# Editing an antibody against a RelE/StbE family toxin

The target is a bacterial type II toxin-antitoxin system mRNA interferase toxin of the RelE/StbE family.

Target sequence: MIIHVHRRFKKRYVKLSPFLREKIDRVIMLFEQTPFAPSLCNHALVGALKDKRAISVTSDIRIIYEMEGEHAVVLFLDVGRHGQVYK

Starting antibody Fv, with heavy and light chains each numbered sequentially: VH: EVQLLESGGGLEQPGGSLRLSCVVSGFTISDAIMNWVRQAPGKGLEWVAIIDNDEGKTYHADSVKGRFTISRDDSKNTLFLQMNNLRAEDTAVYYCTTQIYEGDVPLSAFWGQGTLVTVSS VL: DIVMTQSPLSLPVSPGEPASISCRSTQSVYSFFINFLDWYLQKPGQSPQLLIYLASNRASGVPDRFSGSGSGTYFTLKISRVEAEDFGVYYCVQTLTSPFTFGQGTKLEIK

Predicted complex (target, then binder):
């Protein structure tokens, strides 16, 4: 799996607490091994975010991403509270 | 305008207690990661405690763990540091501080003027 | 804890000369293409002020004679031409993990 990170993800990631950043790092490690692990709640998005997917970090914190080739290449687009990232 | 105003420092004996306050204006305290940093006289900076903006999770440096507690009162927009079982090595100027992003502008850091805590017998 | 080590601890310099300060960490402060390394200046009698955040970005109001570089475990702050207002103690700090940890400080002093 080749991972790229969008500028928007980086900008939001740096604003998060070190506690949330540690959780995000663990979630991404799990995602790299098992992208559909049940705890990730990985699902396709609709509407303006069609062709994007979301995974859960906490009950409120989401990572938005897109992929090519069945997760061969992944671009992390955004991270934050669901109200911020789903626009 | 952002302001951070520390108070509650003073002279105390070893084993004593003090409570530091940091009154914040210009932003809502629960929107930011808040910190206490100290500086012993003639020495460097030491990060003492953090309270995050989400679930209010806290971290304390090992040198103060079990003795100091960071907290906040959102209704008063005030950060606290409860300091128990004080030791001579806790003698320092204590600063409250935070970092804030304003949209796409560069990161801004805000520091109070500090409050002196002196622990001596 | 991540230990931050600065070099030199004292740096005498004349106004108009360049200055360079290094900061080394015991483990990487890099995550998601971001280096969680900041630089502060503390002038005599003042609170610390942020100069550089995330290794290479100048904070608001910081002149372009200040630059930061480096990645992972080794970082450098450079001043292209030292001005009178630049004298004081410079600190690096890692903000990747709690506790955030400062270097010992580098005193930039007039020669």
């Amino acid at each position: 799996m080749i991972i790229h990170v969008h500028r928007r993800f980086k900008k939001r990631y740096v604003k998060l607490s070190p506690f949330l950043r540690e959780k995000i790092d663990r979630v991404i490690m799990l995602f790299e091994q098992t992208p559909f692990a049940p705890s990730l709640c990985n699902h396709a998005l609709v509407g303006a975010l069609k062709d994007k997917r979301a995974i859960s970090v906490t009950s409120d914190i989401r990572i938005i991403y897109e992929m090519e080739g069945e997760h061969a290449v992944v671009l992390f687009l955004d991270v934050g509270r669901h109200g911020q990232v789903y626009k | 305008e952002v302001q951070l105003l520390e108070s509650g420092g003073g002279l105390e004996q070893p084993g004593g207690s003090l409570r530091l306050s940091c009154v914040v204006s210009g932003f809502t305290i629960s929107d930011a990661i808040m910190n206490w940093v100290r500086q012993a006289p003639g020495k460097g900076l030491e990060w003492v405690a953090i309270i995050d903006n989400d679930e209010g999770k806290t971290y304390h440096a090992d040198s103060v763990k079990g003795r100091f507690t960071i907290s906040r009162d959102d209704s008063k927009n005030t950060l606290f540091l409860q300091m128990n079982n004080l030791r001579a090595e806790d003698t320092a100027v204590y600063y409250c501080t935070t970092q804030i992003y304003e949209g796409d502008v560069p990161l801004s850091a805000f520091w109070g003027q500090g409050t002196l805590v002196t622990v001596s017998s | 804890d991540i230990v931050m080590t600065q070099s030199p601890l004292s740096l005498p310099v004349s106004p108009g000369e360049p200055a360079s300060i290094s900061c080394r960490s015991t483990q990487s402060v890099y995550s998601f293409f971001i280096n969680f390394l900041d630089w502060y200046l503390q002038k005599p009698g003042q609170s610390p002020q942020l100069l550089i955040y995330l290794a290479s970005n100048r904070a608001s109001g910081v002149p372009d004679r200040f630059s930061g570089s480096g990645s992972g475990t080794y970082f450098t702050l450079k001043i292209s031409r030292v001005e009178a207002e630049d004298f004081g103690v410079y600190y690096c700090v890692q903000t990747l993990t709690s506790p955030f940890t400062f270097g010992q400080g580098t005193k930039l002093e007039i020669k």

All structures and binding outcomes here are computed predictions, not measurements.

## 1. Heavy D54Q + light F100L

Problem: Heavy Asp54 in CDR-H2 rests on target Leu20 and forms a salt bridge with Arg81. Light Phe100 in CDR-L3 contacts target Pro18. How does this pair rate against the start, our first reference?

Solution: Most likely neutral for predicted binding, so the reference stays. Heavy Gln54 keeps target Leu20 and hydrogen-bonds to Arg81, perhaps making up for the lost charge pair. Light Leu100 only grazes target Pro18.

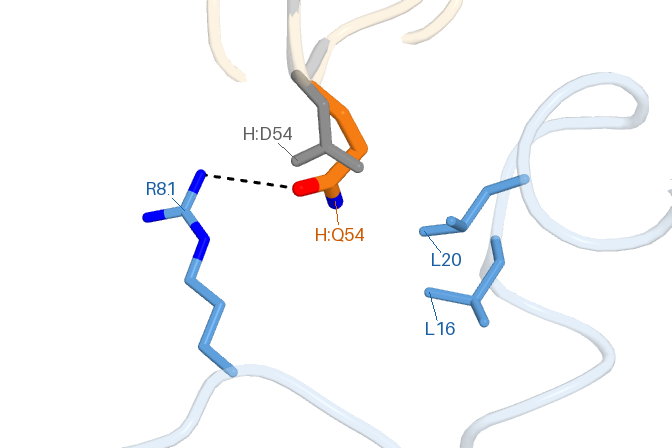
Heavy D54Q with target Leu16, Leu20 and Arg81, showing the old side chain in gray, the new in orange and the target's residues in blue. In every panel, a dashed line is a polar contact in that particular model; some don't hold up in repeat predictions, and the text doesn't count them.

## 2. Light F36L + L96F

Problem: Light Phe36 in CDR-L1 lies against target Tyr13, Val14 and Arg21, while light Leu96 in CDR-L3 brushes Pro18 and Arg21. What do these edits do to complex formation?

Solution: It is predicted to be disfavoured, and both are dropped. The mutant cannot be placed reliably on the target, so its contacts offer no explanation.

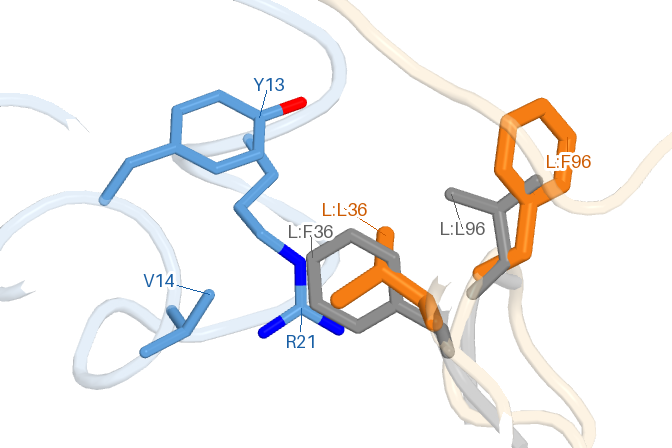
Light F36L + L96F with target Tyr13, Val14 and Arg21.

## 3. Heavy I33Y

Problem: Heavy Ile33 in CDR-H1 touches Ser17, a target loop residue. Should I prioritize a tyrosine here?

Solution: Yes, predicted binding rises, and this mutant becomes the reference. Heavy Tyr33 spans target Leu16, Ser17 and Pro18. The longer ring probably helps by covering surface that isoleucine cannot reach.

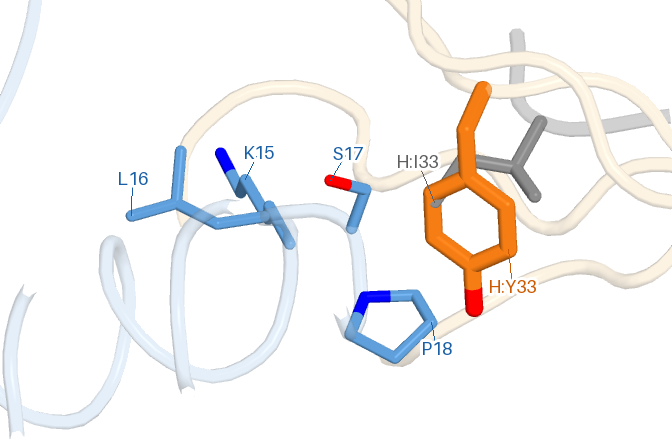
Heavy I33Y with target Lys15, Leu16, Ser17 and Pro18.

## 4. Heavy Y101D + light T97W

Problem: Heavy Tyr101 in CDR-H3 leans on Val14 and Lys15 in a target helix. Light Thr97 has no stable partner. Plainly, does this pair help or harm?

Solution: It harms predicted binding and is discarded. Heavy Asp101 forms a salt bridge with target Lys15 but leaves Val14, and light Trp97 merely skims target Glu22. An exposed charge pair may be poor compensation for lost nonpolar contact.

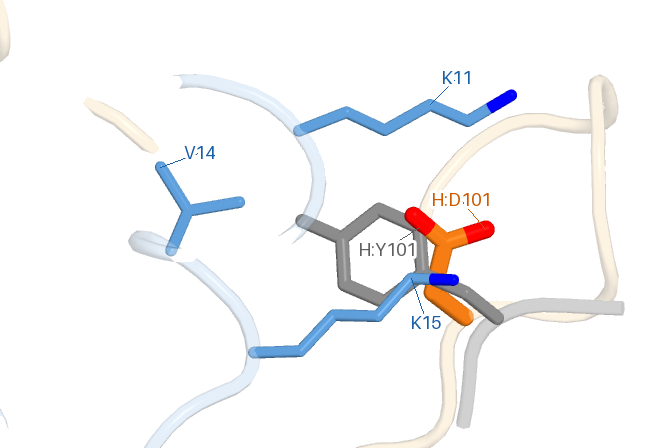
Heavy Y101D with target Lys11, Val14 and Lys15.

## 5. Light F33D + S98V

Problem: Light Phe33 in CDR-L1 touches target Val5 and Lys10, and light Ser98 in CDR-L3 just reaches Pro18 and Phe19. Would I regret ordering this mutant?

Solution: No, predicted binding improves, and it becomes the reference. Light Asp33 makes a salt bridge with target Lys10, and light Val98 settles onto Pro18 and Phe19, although heavy Tyr33 loses Leu16. An acid suits the lysine and valine suits the two nonpolar rings, so either edit could be responsible.

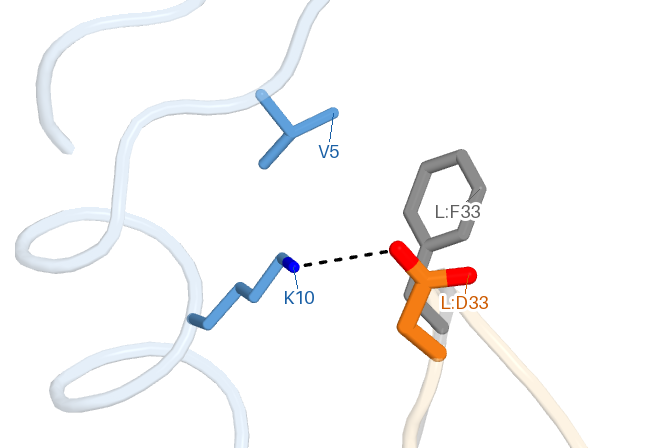
Light F33D with target Val5 and Lys10.

## 6. Heavy D54Y + K57D

Problem: In CDR-H2, heavy Asp54 pairs with target Arg81, and heavy Lys57 rests on target Phe19. How do these edits affect recognition?

Solution: Predicted recognition improves, and both join the reference. Heavy Tyr54 lies against target Leu20 and Arg81. Heavy Asp57 keeps target Phe19 and forms a salt bridge with Lys23, as does the unchanged heavy Glu55. In the starting model heavy Lys57 sits near that lysine, so the charge reversal plausibly turns repulsion into attraction, though the tyrosine may also contribute.

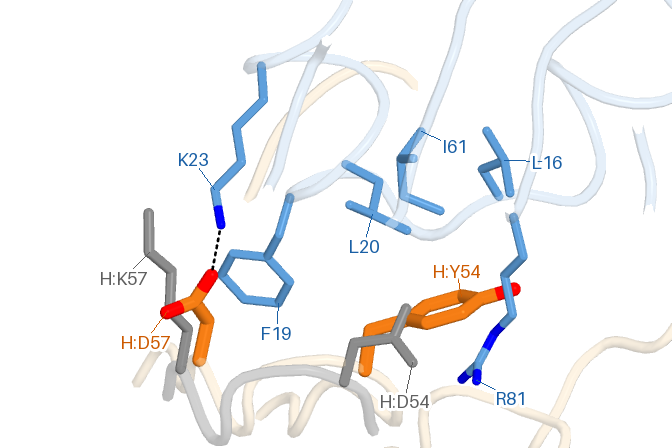
Heavy D54Y + K57D with target Phe19, Leu20, Lys23 and Arg81.

## 7. Light F32R + V98W

Problem: Light Phe32 in CDR-L1 nestles among target Val5, Phe9, Tyr13 and Ile28. Light Val98 covers target Pro18 and Phe19. How does this pair rate?

Solution: Most likely harmful to predicted binding, so the reference stays. Light Arg32 gains a salt bridge and a backbone hydrogen bond with target Asp25 but gives up Val5 and Phe9. Light Trp98 finds no lasting contact, and heavy Asp52 loses its hydrogen bond to target Ser17. The new polar contacts apparently cannot repay these losses.

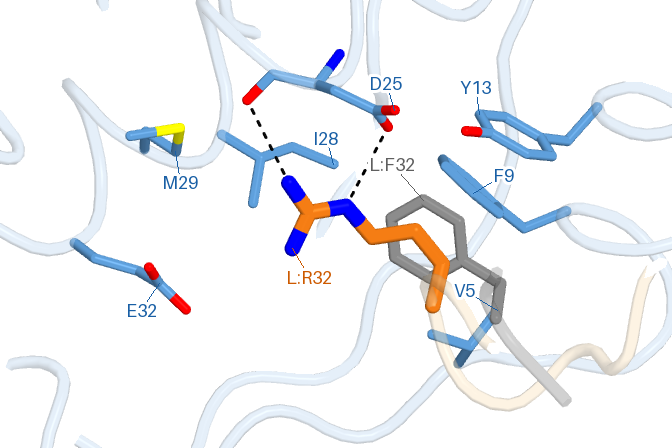
Light F32R with target Val5, Phe9, Tyr13, Asp25 and Ile28.

## 8. Heavy Y101M + light F32W

Problem: Heavy Tyr101 contacts target Val14 and Lys15, and light Phe32 occupies the hydrophobic patch around target Tyr13. What happens to complex formation?

Solution: It is predicted to be essentially unaffected, and neither edit is kept. Heavy Met101 retains both partners. Light Trp32 trades target Phe9 for Ile3 and hydrogen-bonds to Asp25. Both positions seem to tolerate replacements that preserve their nonpolar coverage.

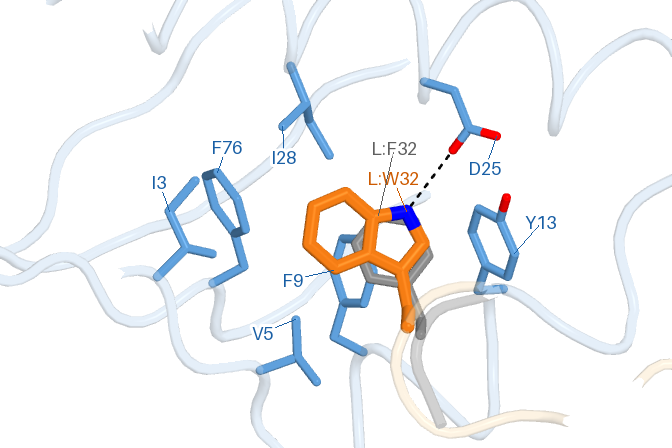
Light F32W with target Ile3, Val5, Phe9, Tyr13, Asp25 and Ile28.

## 9. Heavy Y101L + light L54P

Problem: Heavy Tyr101 and light Leu54, in CDR-L2, both touch target Val14, and the tyrosine also meets Lys15. Is this mutant one to prioritize?

Solution: No, predicted binding falls, and the reference stands. Heavy Leu101 holds only target Lys15, and light Pro54 has no consistent contact. Uncovering target Val14 is a plausible cause, as with heavy Asp101, though proline could also strain its own loop.

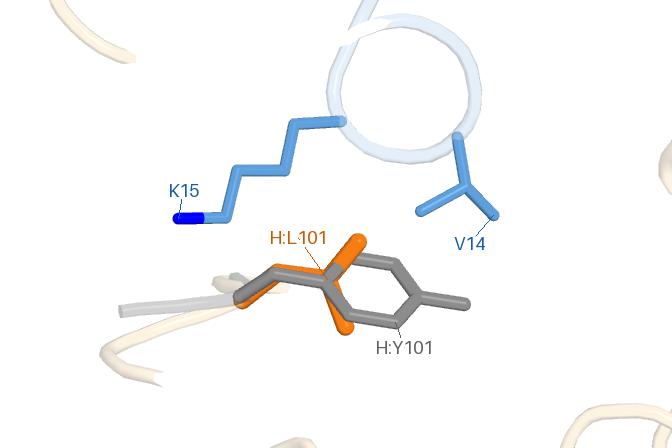
Heavy Y101L with target Val14 and Lys15.

## 10. Light F36Y + V98F

Problem: Light Phe36 meets target Tyr13, Val14 and Arg21, while light Val98 sits on Pro18 and Phe19. Do these edits help or harm?

Solution: They harm predicted binding badly and are dropped. Light Phe98 keeps both partners, but light Tyr36 loses target Tyr13. Heavy Tyr101 also slips off target Val14, and light Ile34 off Lys10. The added hydroxyl or the bulk at light 98 may be shifting the antibody against this helix.

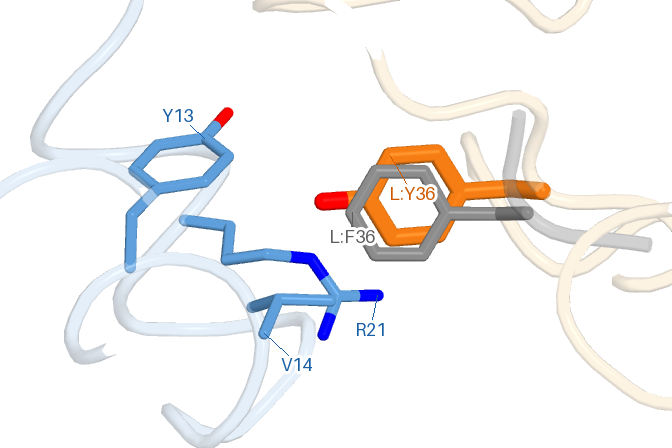
Light F36Y with target Tyr13, Val14 and Arg21.

## 11. Light Y30E + S31T

Problem: In CDR-L1, light Tyr30 makes no regular contact, and light Ser31 hydrogen-bonds to target Tyr13. Is this an order I would regret?

Solution: No, binding is predicted to improve, making this the reference. Light Thr31 now packs against target Tyr13 in place of the hydrogen bond, while light Glu30 remains unpartnered. Light Asp33 loses its packing on target Lys10 but keeps the salt bridge. Threonine's methyl group may suit the ring, but the contacts do not clearly explain the gain.

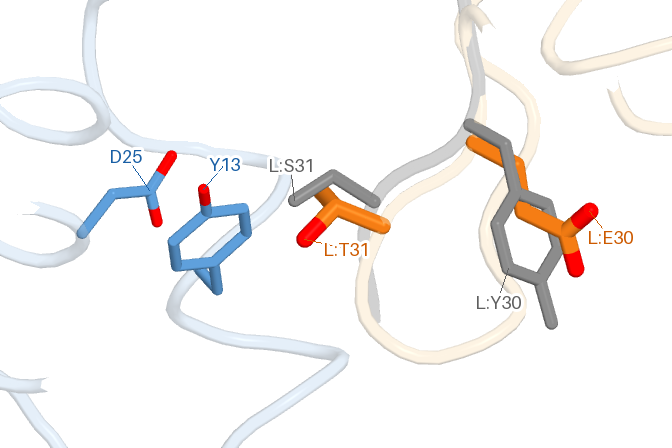
Light Y30E + S31T with target Tyr13 and Asp25.

## 12. Heavy D57Y + light L54W

Problem: Heavy Asp57 touches target Phe19 and pairs with Lys23, while light Leu54 now only grazes Val14. How does recognition change?

Solution: Predicted recognition suffers, so neither edit is kept. Heavy Tyr57 lies on target Phe19 and Lys23, and light Trp54 on Val14. However, both salt bridges to target Lys23 vanish, including the one from heavy Glu55. That lysine appears to prefer an acid to a ring.

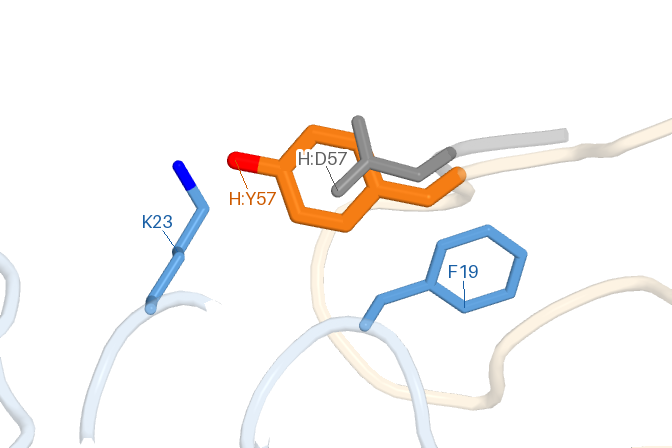
Heavy D57Y with target Phe19 and Lys23.

## 13. Heavy I50D + Y54L

Problem: Heavy Ile50 in CDR-H2 rests on target Pro18 and Phe19. Heavy Tyr54 now contacts target Leu20, Thr58, Ile61 and Arg81, with a hydrogen bond to Thr58. How does this pair rate?

Solution: Most likely very harmful to predicted binding, and it is discarded. The antibody docks differently, with heavy Leu54 on target Arg8 and Lys11 and heavy Asp50 disengaged. Burying a charge against proline and phenylalanine would be costly, which may explain the move.

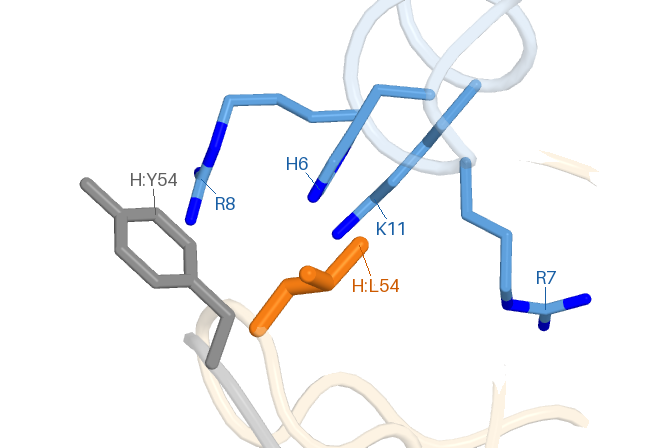
Heavy Y54L with target His6, Arg7, Arg8 and Lys11, the old binder laid onto the new pose.

## 14. Heavy Y33V + light F32Y

Problem: Heavy Tyr33 covers target Ser17 and Pro18, and light Phe32 contacts Val5, Phe9, Tyr13 and Ile28. What is the effect on complex formation?

Solution: Little change is predicted, so the reference stays. Heavy Val33 reaches only target Ser17. Light Tyr32 keeps the whole patch and adds a hydrogen bond to target Asp25. A loss and a gain may be cancelling, or both may simply be small.

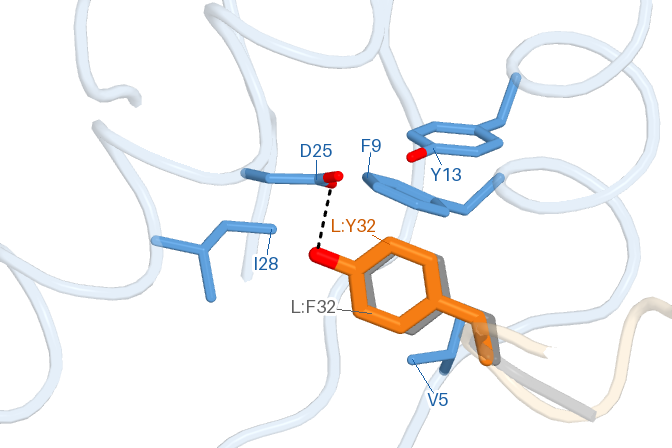
Light F32Y with target Val5, Phe9, Tyr13, Asp25 and Ile28.

## 15. Heavy D52L

Problem: Heavy Asp52 in CDR-H2 hydrogen-bonds to target Ser17 and touches Phe19. Should I prioritize a leucine here?

Solution: No, predicted binding falls sharply, and the aspartate stays. Heavy Leu52 touches target Ser17 but cannot hydrogen-bond to it. Heavy Tyr33 shifts from target Pro18 toward Lys15 and Leu16, heavy Ile50 loses Phe19, and heavy Tyr54 loses Leu20. This lone edit suggests that the aspartate holds its neighbours in register.

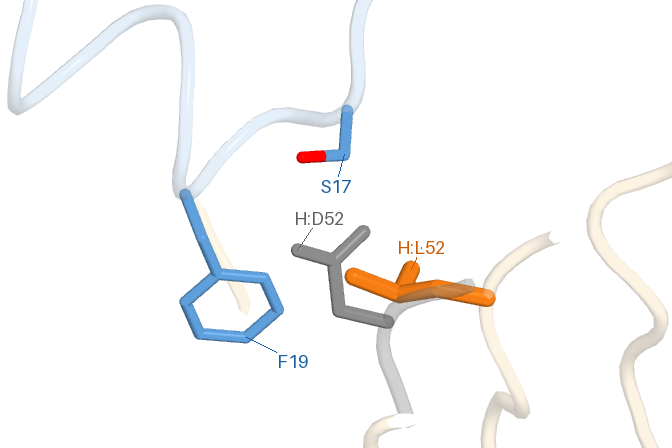
Heavy D52L with target Ser17 and Phe19.

## 16. Heavy Y54V + light F36E

Problem: Heavy Tyr54 spans target Leu20, Thr58, Ile61 and Arg81, and light Phe36 lies on Tyr13, Val14 and Arg21. Plainly, help or harm?

Solution: Severe harm is predicted, and both edits are dropped. Heavy Val54 keeps only target Leu20 and Ile61. Light Glu36 exchanges all its packing for a salt bridge with target Arg21. Every mutant replacing light Phe36 fares worse, so that ring is the likelier loss, though it is never edited alone.

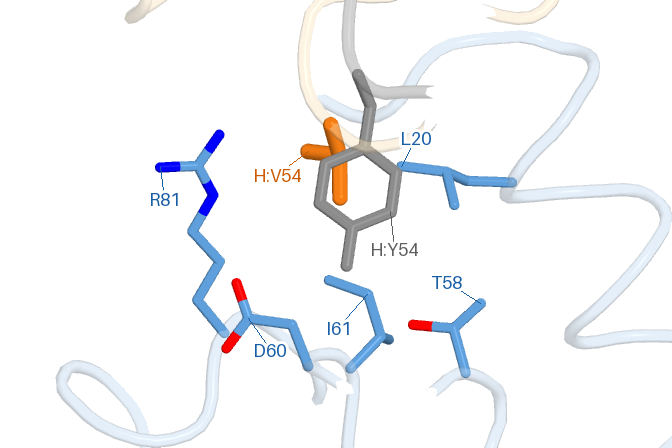
Heavy Y54V with target Leu20, Thr58, Ile61 and Arg81.

## 17. Heavy E55Y + G103Q

Problem: Heavy Glu55 pairs with target Lys23, and heavy Gly103 in CDR-H3 makes a backbone hydrogen bond to Lys15. Would I regret this order?

Solution: Not really, as predicted binding is about the same, and the reference stays. Heavy Tyr55 contacts target Leu20 and Thr58, taking over the Thr58 hydrogen bond from heavy Tyr54. Heavy Gln103 only brushes target Lys15. The new packing may offset the lost polar contacts, with heavy Asp57 still available for target Lys23.

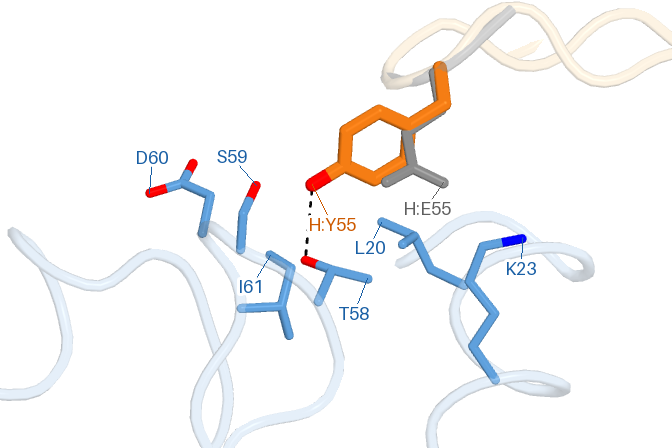
Heavy E55Y with target Leu20, Lys23 and Thr58.

## 18. Heavy Y54L + light V98I

Problem: Heavy Tyr54 reaches from target Leu20 to Thr58, Ile61 and Arg81, and light Val98 contacts Pro18 and Phe19. How does this pair affect recognition?

Solution: Predicted recognition looks essentially the same, and neither edit is kept. Light Ile98 holds both partners. Heavy Leu54 retains only target Leu20, and heavy Glu55 loses its salt bridge. Since leucine is tolerated here, heavy I50D looks like the main problem in mutant 13.

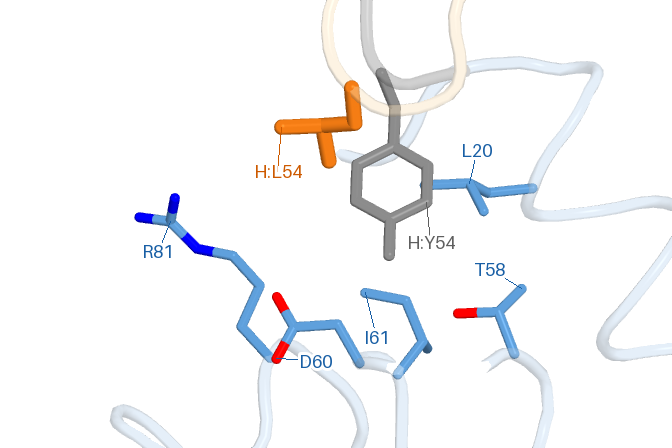
Heavy Y54L with target Leu20, Thr58, Ile61 and Arg81.

## What this target wants

The best design is mutant 11, carrying heavy I33Y + D54Y + K57D and light Y30E + S31T + F33D + S98V. Its interface is confidently modelled, and its predicted binding is far better than the start's.

Final sequence: VH: EVQLLESGGGLEQPGGSLRLSCVVSGFTISDAYMNWVRQAPGKGLEWVAIIDNYEGDTYHADSVKGRFTISRDDSKNTLFLQMNNLRAEDTAVYYCTTQIYEGDVPLSAFWGQGTLVTVSS VL: DIVMTQSPLSLPVSPGEPASISCRSTQSVETFDINFLDWYLQKPGQSPQLLIYLASNRASGVPDRFSGSGSGTYFTLKISRVEAEDFGVYYCVQTLTVPFTFGQGTKLEIK

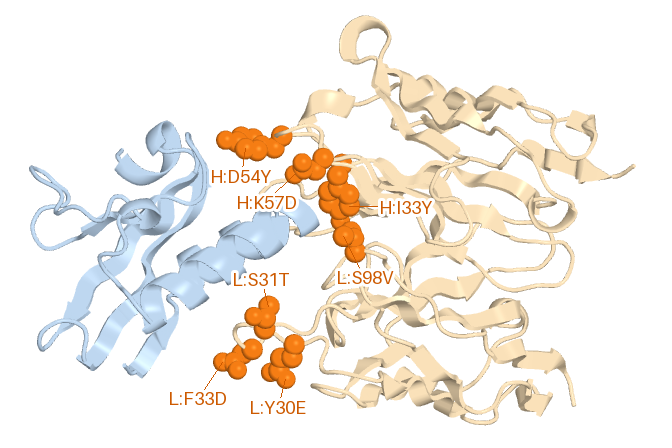
The final complex, with the target in pale blue, the binder in pale orange and side chains that differ from the start as orange spheres.

The predictions favour nonpolar coverage in two places. Around target Tyr13 and Val14, they favour phenylalanine at light 36, an aromatic at light 32, and tyrosine or methionine at heavy 101. Around target Pro18 and Phe19, they favour isoleucine at heavy 50 and valine or isoleucine at light 98. Tyrosine at heavy 33 helps on its own, while heavy 54 accepts several side chains.

The favoured polar contacts are heavy Asp52 with target Ser17, heavy Asp57 with target Lys23, and light Asp33 with target Lys10. Light Glu30 and Thr31 are favoured as a pair.

The predictions argue against replacing heavy Asp52 with a hydrophobe, placing large rings at light 98, or introducing charges at heavy 50, heavy 101, light 32 or light 36. Most of this evidence comes from paired edits, but it suggests that a new salt bridge does not pay when it costs the central hydrophobic packing.